User: The target is the YchJ-like middle NTF2-like domain-containing protein from Synechococcales.

Target sequence: MPGGFAQDSGPCPCGGGEYSRCCGPLHRQERRAETAEQLMRSRYSAFAKGEVDYLLQTHEPTESRRALRQACRQTRWLGLSILAVDGGGAADLEGTVRFEARHREGVLVETSLFQRRGGTLAGEWFYVRAIELNS

Starting nanobody: EVQLLESGGGEVQPGGSLRLSCAASGFTFSDHNMSWYRQAPGKQREWVSEISRGGRTYYAESVKGRFTISRDNAKNTLYLQMSSLRAEDTAVYYCAKSALFGFFGAFVHWGQGTLVTVKP

Here is the predicted structure of the unmutated complex.
């Protein structure tokens, strides 16, 4: 394949099965995340796969494209465990997900805040910020 | 390399005010969202406030109305004006280059922190 863009084979980095049936459709914008947890998993996979456009589109306030590309290149992610979910379902306007993301240099534990765009149930889920982090 | 140097902490009575500063270097300050976090003894570091690269501000519910975040891109400096301080605000306050690249605090760069003590 010329370019090697958008490889869709193999296991999903988030641990949810085959990438093509897990986070791939979200990264290709064929579907959108239905819950805060799904969005969190898809963003983890986006960092692991270098899906910079997806990361830009699912975060407010936005980061620079250059900074995100650099961040995706700097870290090799080894696994994801969901520790807690509060809200973030079909009837919710916001929610939090606490997770453990493992990488070669250590472990990130983060509680992340997610909200629906526009404050309505029809709005897409987006990442807002980390509200708690390990140090 | 990224460096963040907090200052302005100290001891204050309840109801008092302090202004924290964070001098930043080693990156293009204006390209990044910037945040304040705090950590009380025995607790996880928690988010306090953020200012986007475009100047929009966001606050934790516990500090909304009492704290004001601002930035001066020409001076590469982040500020936190704290008013109506309470005992529960006692913590080490950290400036953070917001690497809210989603879920990866490995991309967050931290300063050394500045201690704020609000006497009971």
């Amino acid at each position: 394949m010329p370019g090697g863009f958008a490889q869709d084979s193999g296991p999903c980095p988030c641990g949810g099965g085959e990438y093509s049936r897990c986070c791939g459709p979200l990264h290709r914008q064929e579907r959108r995340a239905e819950t805060a947890e799904q969005l969190m998993r898809s963003r983890y996979s986006a960092f692991a796969k270098g899906e910079v456009d997806y990361l830009l589109q699912t975060h407010e306030p936005t980061e620079s494209r250059r900074a995100l590309r650099q961040a995706c290149r700097q870290t090799r992610w080894l696994g994801l465990s969901i520790l807690a979910v509060d809200g973030g379902g079909a009837a919710d306007l916001e929610g939090t997900v606490r997770f453990e993301a493992r990488h070669r240099e250590g472990v990130l534990v983060e509680t992340s805040l997610f909200q629906r765009r526009g404050g309505t149930l029809a709005g897409e889920w987006f990442y807002v910020r980390a509200i708690e982090l390990n140090s | 390399e990224v460096q963040l140097l907090e200052s302005g902490g100290g001891e204050v009575q309840p109801g008092g005010s302090l202004r924290l500063s964070c001098a930043a270097s080693g990156f293009t300050f204006s390209d990044h969202n910037m945040s304040w976090y705090r950590q009380a003894p025995g607790k996880q570091r928690e988010w306090v406030s953020e200012i986007s690269r475009g100047g929009r501000t966001y606050y934790a519910e516990s500090v909304k109305g009492r704290f004001t975040i601002s930035r001066d891109n020409a001076k590469n400096t982040l500020y936190l004006q704290m008013s109506s301080l309470r005992a529960e605000d006692t913590a080490v306050y950290y400036c953070a280059k917001s690497a809210l690249f989603g879920f990866f605090g490995a991309f967050v760069h931290w300063g050394q922190g500045t201690l704020v003590t609000v006497k009971p």

Advisor: The structures and binding effects here are model predictions, so experiments might show something different.

User: With each chain numbered sequentially, what does R53Y+F103V+F107E do to the nanobody?

Advisor: It scores level with the starting design, which remains the parent sequence. In CDR3, Phe103 sits among target Met40, Arg43, Tyr44, Phe99, Ser112, Phe114 and Tyr127, whereas Val103 meets Leu133 in a shifted pose. Glu107 loses the phenylalanine's contacts with target Thr75 and Trp77, and Tyr53 in CDR2 adds Thr62. Binder Phe101 moves onto target Tyr44 and Phe99, which may compensate.

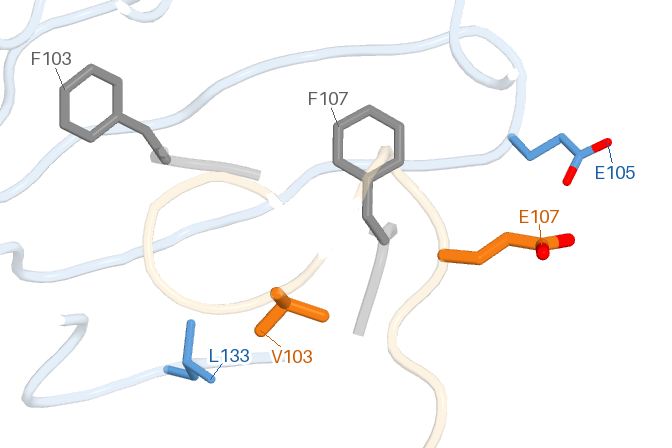
F103V and F107E with target Glu105 and Leu133, the old binder laid onto the new pose, with old side chains gray, new ones orange and target residues blue. Each close-up shows one of several predicted models, with close polar atoms joined by dashes; only those that persist from model to model count as bonds in the text.

User: What about N33G+F101L+F104V?

Advisor: The combination is predicted to be harmless, but brings no gain. Gly33 in CDR1 gives up a hydrogen bond to target Glu63, and Leu101 trades Glu63 and Leu68 for Phe47. Val104 keeps target Phe47 and a backbone hydrogen bond to Glu110, but loses Tyr44, Trp77 and Leu108. A new salt bridge from binder Glu50 to target Arg129 may offset this.

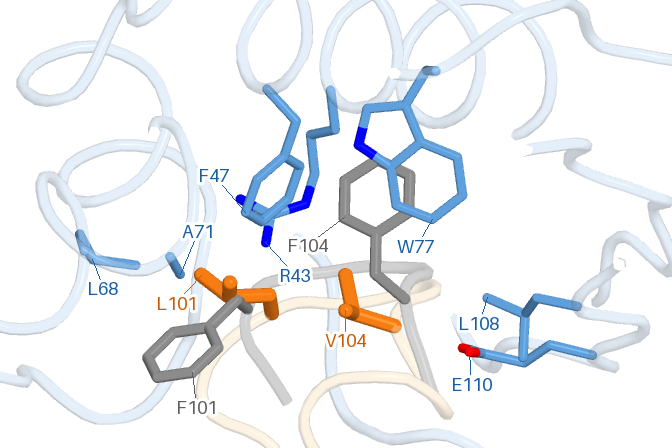
F104V and F101L with target Phe47, Leu68, Trp77, Leu108 and Glu110.

User: How does F101K fare?

Advisor: It is a poorer predicted binder. The parent's Phe101 rests against target Glu63 and Leu68. A charged lysine may be a bad neighbour for that leucine, but the variant's pose is too uncertain to show a cause.

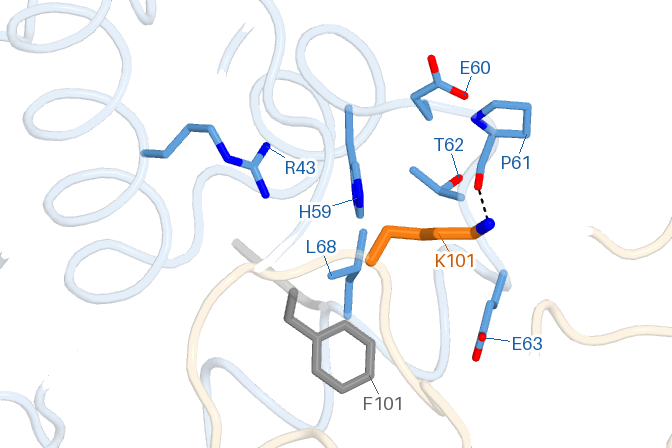
F101K with target Arg43, His59, Glu63 and Leu68.

User: And F101L by itself?

Advisor: The modelled interface holds steady, and the parent sequence stays. Leu101 finds no lasting partner, while binder Ala99 takes up contact with target Glu63. The ring at 101 therefore seems dispensable, with a nonpolar replacement tolerated better than lysine.

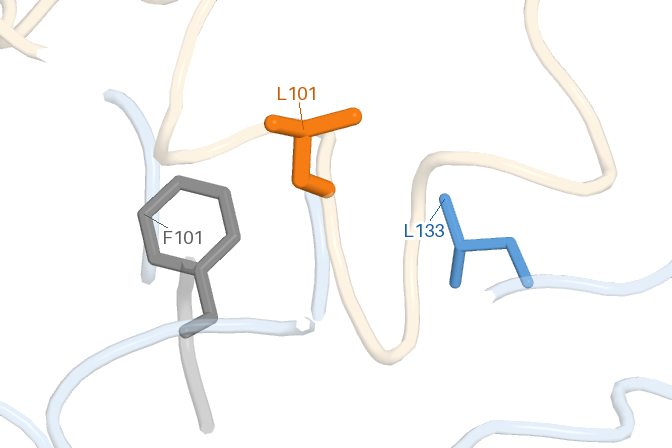
F101L with target Leu133, the old binder overlaid on the new pose.

User: What happens with L100Q+G102Y+F103N?

Advisor: The modelled interface improves, and this CDR3 variant becomes the parent sequence. Leu100 has no stable contact, but Gln100 lies against target Glu63 and makes a backbone hydrogen bond to His59. Tyr102 lays a ring against target Tyr127 and Ala130, where glycine offers only a backbone bond to Tyr127. Asn103 exchanges broad packing for hydrogen bonds to target Arg43 and Ser112, plus a backbone bond to Tyr127. A small amide plausibly suits these polar groups, though no mutation can take the credit alone.

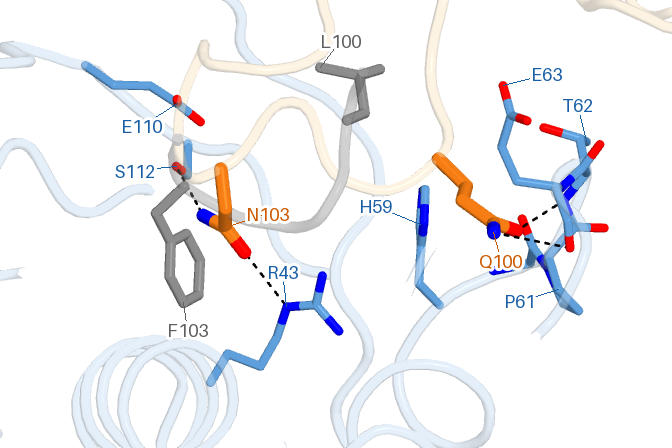
F103N and L100Q with target Arg43, His59, Glu63 and Ser112.

User: What if Q100L restores the leucine?

Advisor: It scores about the same, so Gln100 stays. Leucine still touches target Glu63 but lacks the backbone bond to His59. This suggests that the preceding gain comes mainly from binder position 102, position 103 or both.

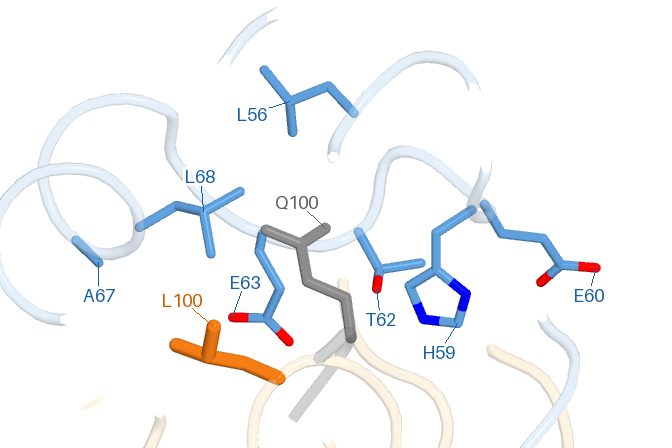
Q100L with target His59, Glu63 and Leu68.

User: What does Y58L do in CDR2?

Advisor: This mutation is expected to hurt. Tyrosine and leucine both only graze target Arg129, so the local contacts do not explain it. Farther away, binder Gln100 loses target Glu63, and Asn103 loses its backbone bond to target Tyr127.

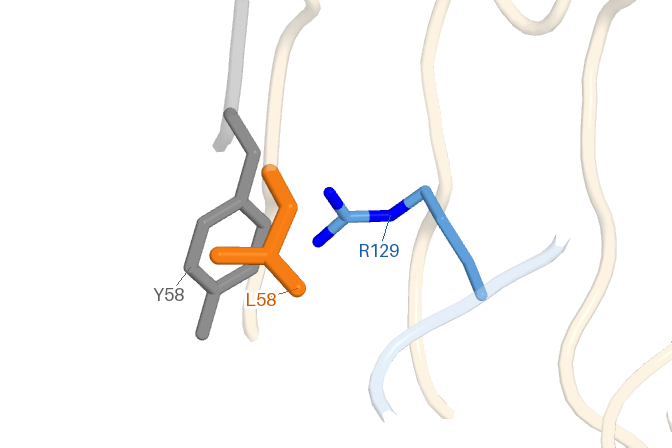
Y58L with target Arg129.

User: How does Y102W+F104H+A106V compare?

Advisor: It scores far below the parent sequence. Binder Phe104 normally fills a largely aromatic pocket that includes target Tyr44, Phe47, Trp77 and Phe99. Here the pose shifts: Trp102 takes that space, His104 hydrogen-bonds to target Thr75, and binder Asn103 loses its bond to target Arg43. Position 106 has no steady contact either way. Refilling the pocket from another position apparently cannot make up for the rearrangement.

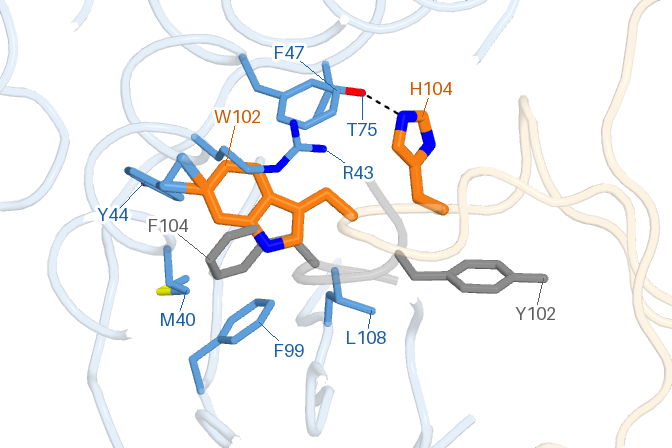
F104H and Y102W with target Tyr44, Phe47, Thr75 and Phe99, the old binder overlaid on the new pose.

User: And Y58E?

Advisor: This is a better predicted binder and becomes the parent sequence. Where tyrosine only brushes target Arg129, glutamate forms a salt bridge with it. Since leucine here scores below tyrosine, the benefit probably comes from the negative charge and not from removing the ring. Framework Gln44 also gains a hydrogen bond to the backbone of target Val109.

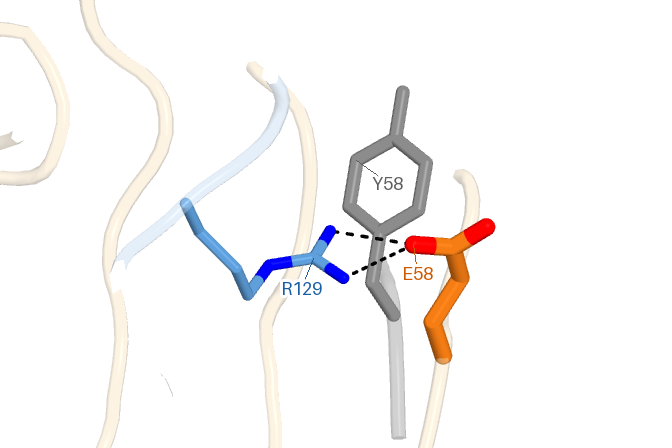
Y58E with target Arg129.

User: What is the effect of N33F?

Advisor: The modelled interface deteriorates. Asn33 has no steady partner in this parent, and phenylalanine reaches target Thr62. However, binder Glu58 loses its salt bridge, and Gln44 and Tyr102 lose their bonds to target Val109 and Tyr127, respectively. The added bulk may nudge the binder away from more useful contacts.

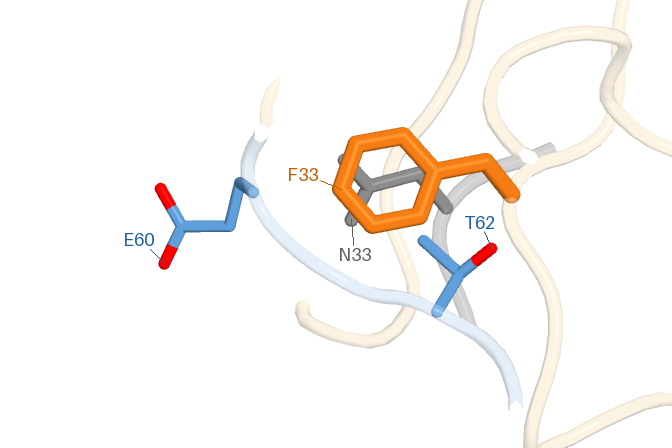
N33F with target Glu60 and Thr62.

User: How about N103W?

Advisor: It is predicted to be harmless, though it is not carried forward. Tryptophan gives up the asparagine's bonds to target Arg43, Ser112 and Tyr127 and only skims Leu108, while binder Phe101 gains target Phe47. The contacts do not readily explain the tie, which cautions against treating Asn103 as essential.

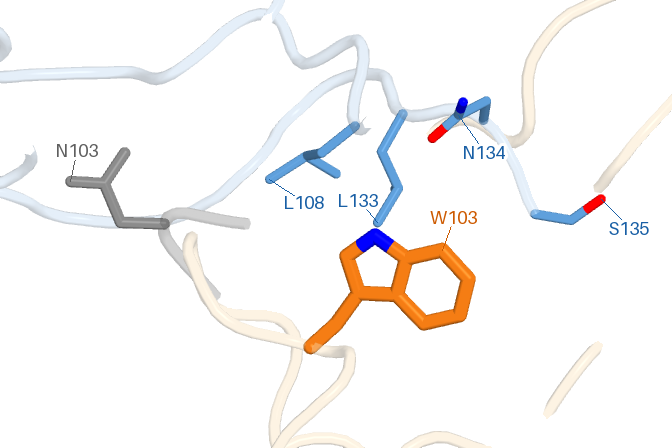
N103W with target Leu108, Leu133, Asn134 and Ser135, the old binder overlaid on the new pose.

User: What does E50R do?

Advisor: It is expected to hurt badly. Glu50 in CDR2 shares target Arg129 with Glu58, and the mutation replaces a salt-bridge partner with a like charge. Repulsion is a reasonable inference, but no reliable pose emerges to support it.

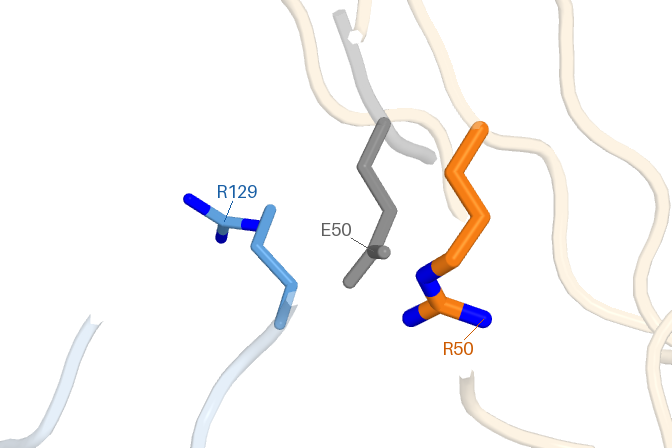
E50R with target Arg129.

User: And the combination E50R+F101L+Y102D?

Advisor: That variant is a far poorer predicted binder than the parent sequence. Arg50 reaches target Pro61 and the Val128 backbone, but has no salt bridge to Arg129. Leu101 meets target Ala71 in place of Leu68. Asp102 keeps the backbone bond to target Tyr127 while losing the contacts that this parent's Tyr102 makes with His59 and Glu63. E50R is very harmful alone, so the share of the other mutations is unclear.

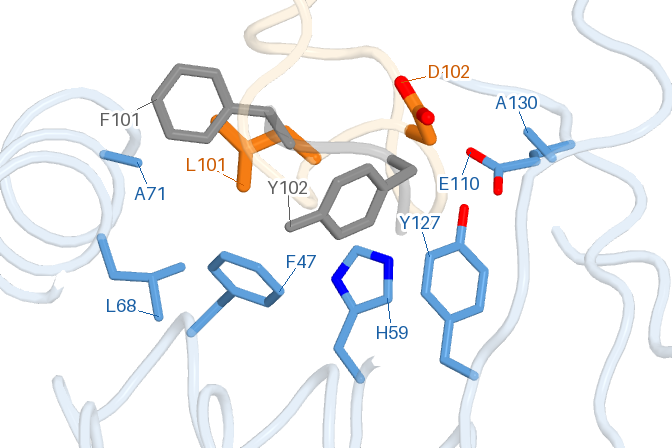
Y102D and F101L with target His59, Leu68, Ala71 and Tyr127.

User: Where does E58I rank?

Advisor: It scores far below the parent sequence. Isoleucine hardly reaches target Arg129 and cannot pair with its charge, and binder Asn103 loses its backbone bond to target Tyr127. Along with the leucine result, this suggests that an acid suits position 58 and aliphatic side chains do not.

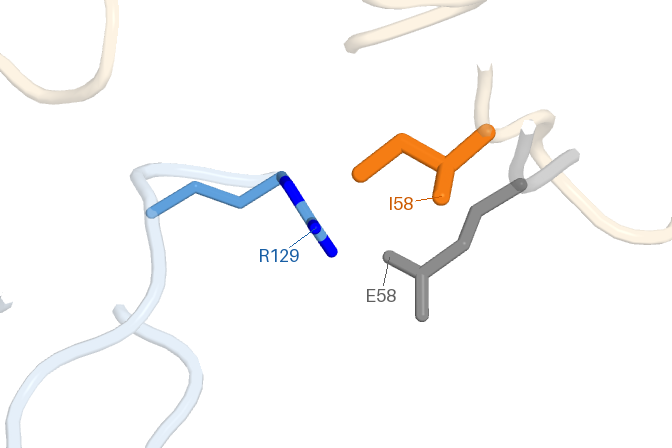
E58I with target Arg129.

User: What comes of N33G+E50Y+N103Y?

Advisor: The modelled interface deteriorates sharply. Tyr50 loses the salt bridge to target Arg129, and Tyr103 stays against target Tyr127 without the asparagine's hydrogen bonds. Position 33 has no lasting contact before or after. Since 103 tolerates tryptophan, losing Glu50 is the likelier cause, although this variant does not isolate it.

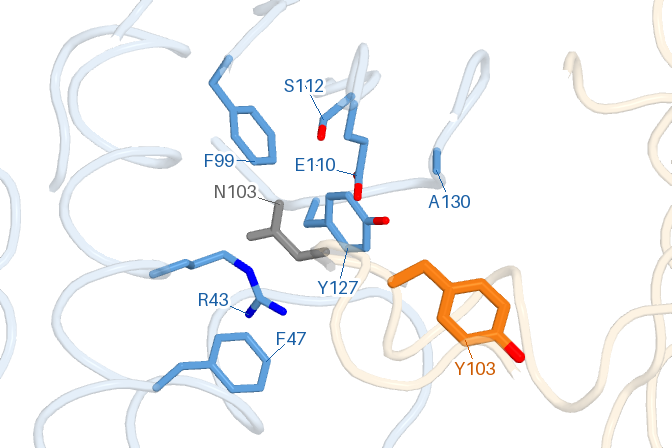
N103Y with target Arg43, Ser112 and Tyr127.

User: What about N33H+F104I+F107I?

Advisor: Together they are predicted to be harmful. Ile104 retains target Phe47 and Trp77 but loses Tyr44, Phe99, Ala101, Leu108 and the backbone bond to Glu110. Ile107 leaves target Phe47 and Ala71 and merely grazes Gln74. Isoleucine may cover these nonpolar surfaces less fully than a flat ring. His33 could also contribute, since it meets target Thr62 as Phe33 does.

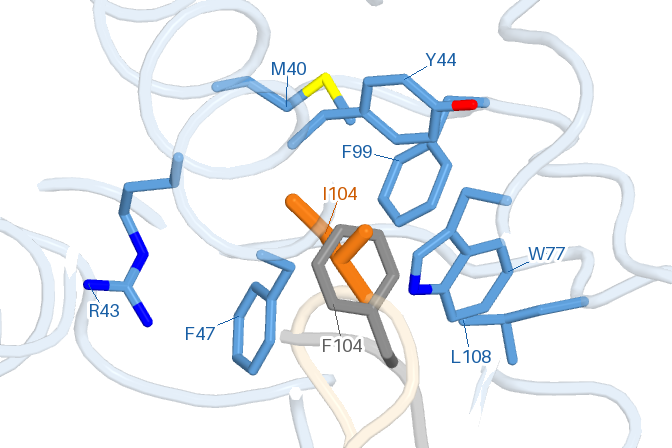
F104I with target Tyr44, Phe47, Trp77, Phe99 and Leu108.

User: How does G105D fare in CDR3?

Advisor: It is a much poorer predicted binder. Gly105 makes a backbone hydrogen bond to target Glu110, whereas aspartate only brushes Leu108. Binder Phe104 and Tyr102 also lose their backbone bonds to target Glu110 and Tyr127. The loop may need glycine's flexibility, or the new acid may be repelled by Glu110.

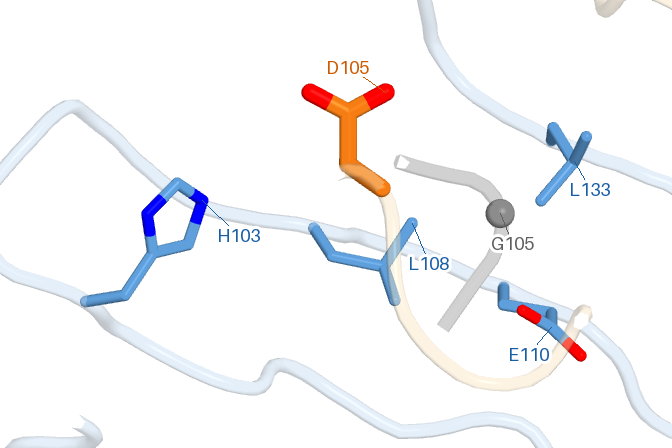
G105D with target His103, Leu108, Glu110 and Leu133.

User: And A99H?

Advisor: It scores level with the parent sequence, which is kept. Ala99 in CDR3 has no steady target contact, while histidine leans on target Arg129 and hydrogen-bonds to the Val128 backbone. The cost of removing water from histidine may cancel what those contacts add.

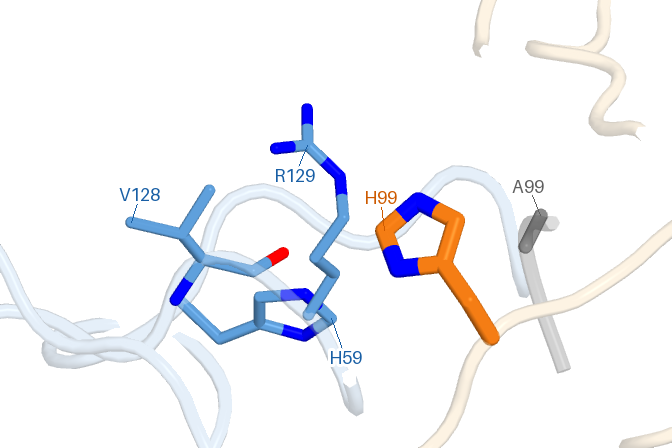
A99H with target His59, Val128 and Arg129, the old binder overlaid on the new pose.

User: Which variant ranks highest overall?

Advisor: The one carrying Y58E+L100Q+G102Y+F103N scores far above the starting design, and its interface is predicted with moderate confidence.

Its sequence: EVQLLESGGGEVQPGGSLRLSCAASGFTFSDHNMSWYRQAPGKQREWVSEISRGGRTEYAESVKGRFTISRDNAKNTLYLQMSSLRAEDTAVYYCAKSAQFYNFGAFVHWGQGTLVTVKP

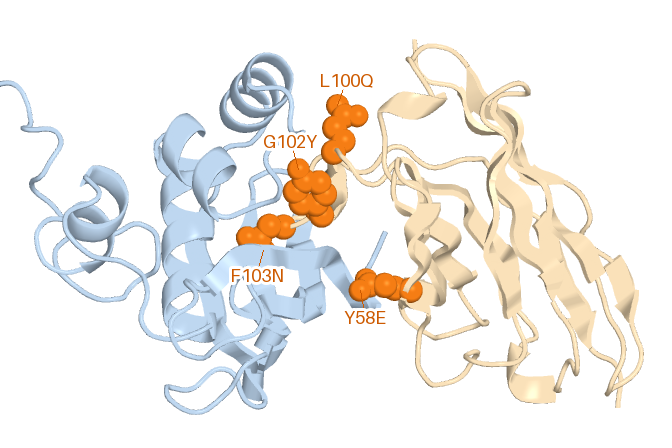
The whole final complex, with the target pale blue, the binder pale orange and side chains that differ from the start as orange spheres.

User: What does this target want from a binder?

Advisor: The predictions favor acids at binder positions 50 and 58, both paired with target Arg129. In CDR3, they favor Phe104 in the pocket around target Tyr44, Phe47, Trp77 and Phe99, with Gly105 bonding through its backbone to Glu110 and Phe107 against Phe47 and Ala71. Support for those phenylalanines is less firm, since it comes from combined mutations, and combinations replacing either are tolerated in the starting design.

Tyr102 and Asn103 are favored as a pair, the ring against target His59 and Glu63 and the amide bonding to Arg43 and Ser112, although 103 also accepts tryptophan. Framework Tyr37, Gln44, Arg45, Trp47 and Trp110 contact the target's Arg129 to Ser135 stretch, but no variant tests them. Binder positions 99, 100 and 101 allow some variation.

The predictions argue against a positive charge at binder position 50 or 101, aliphatic residues at 58, a bulky ring at 33 and aspartate at 105.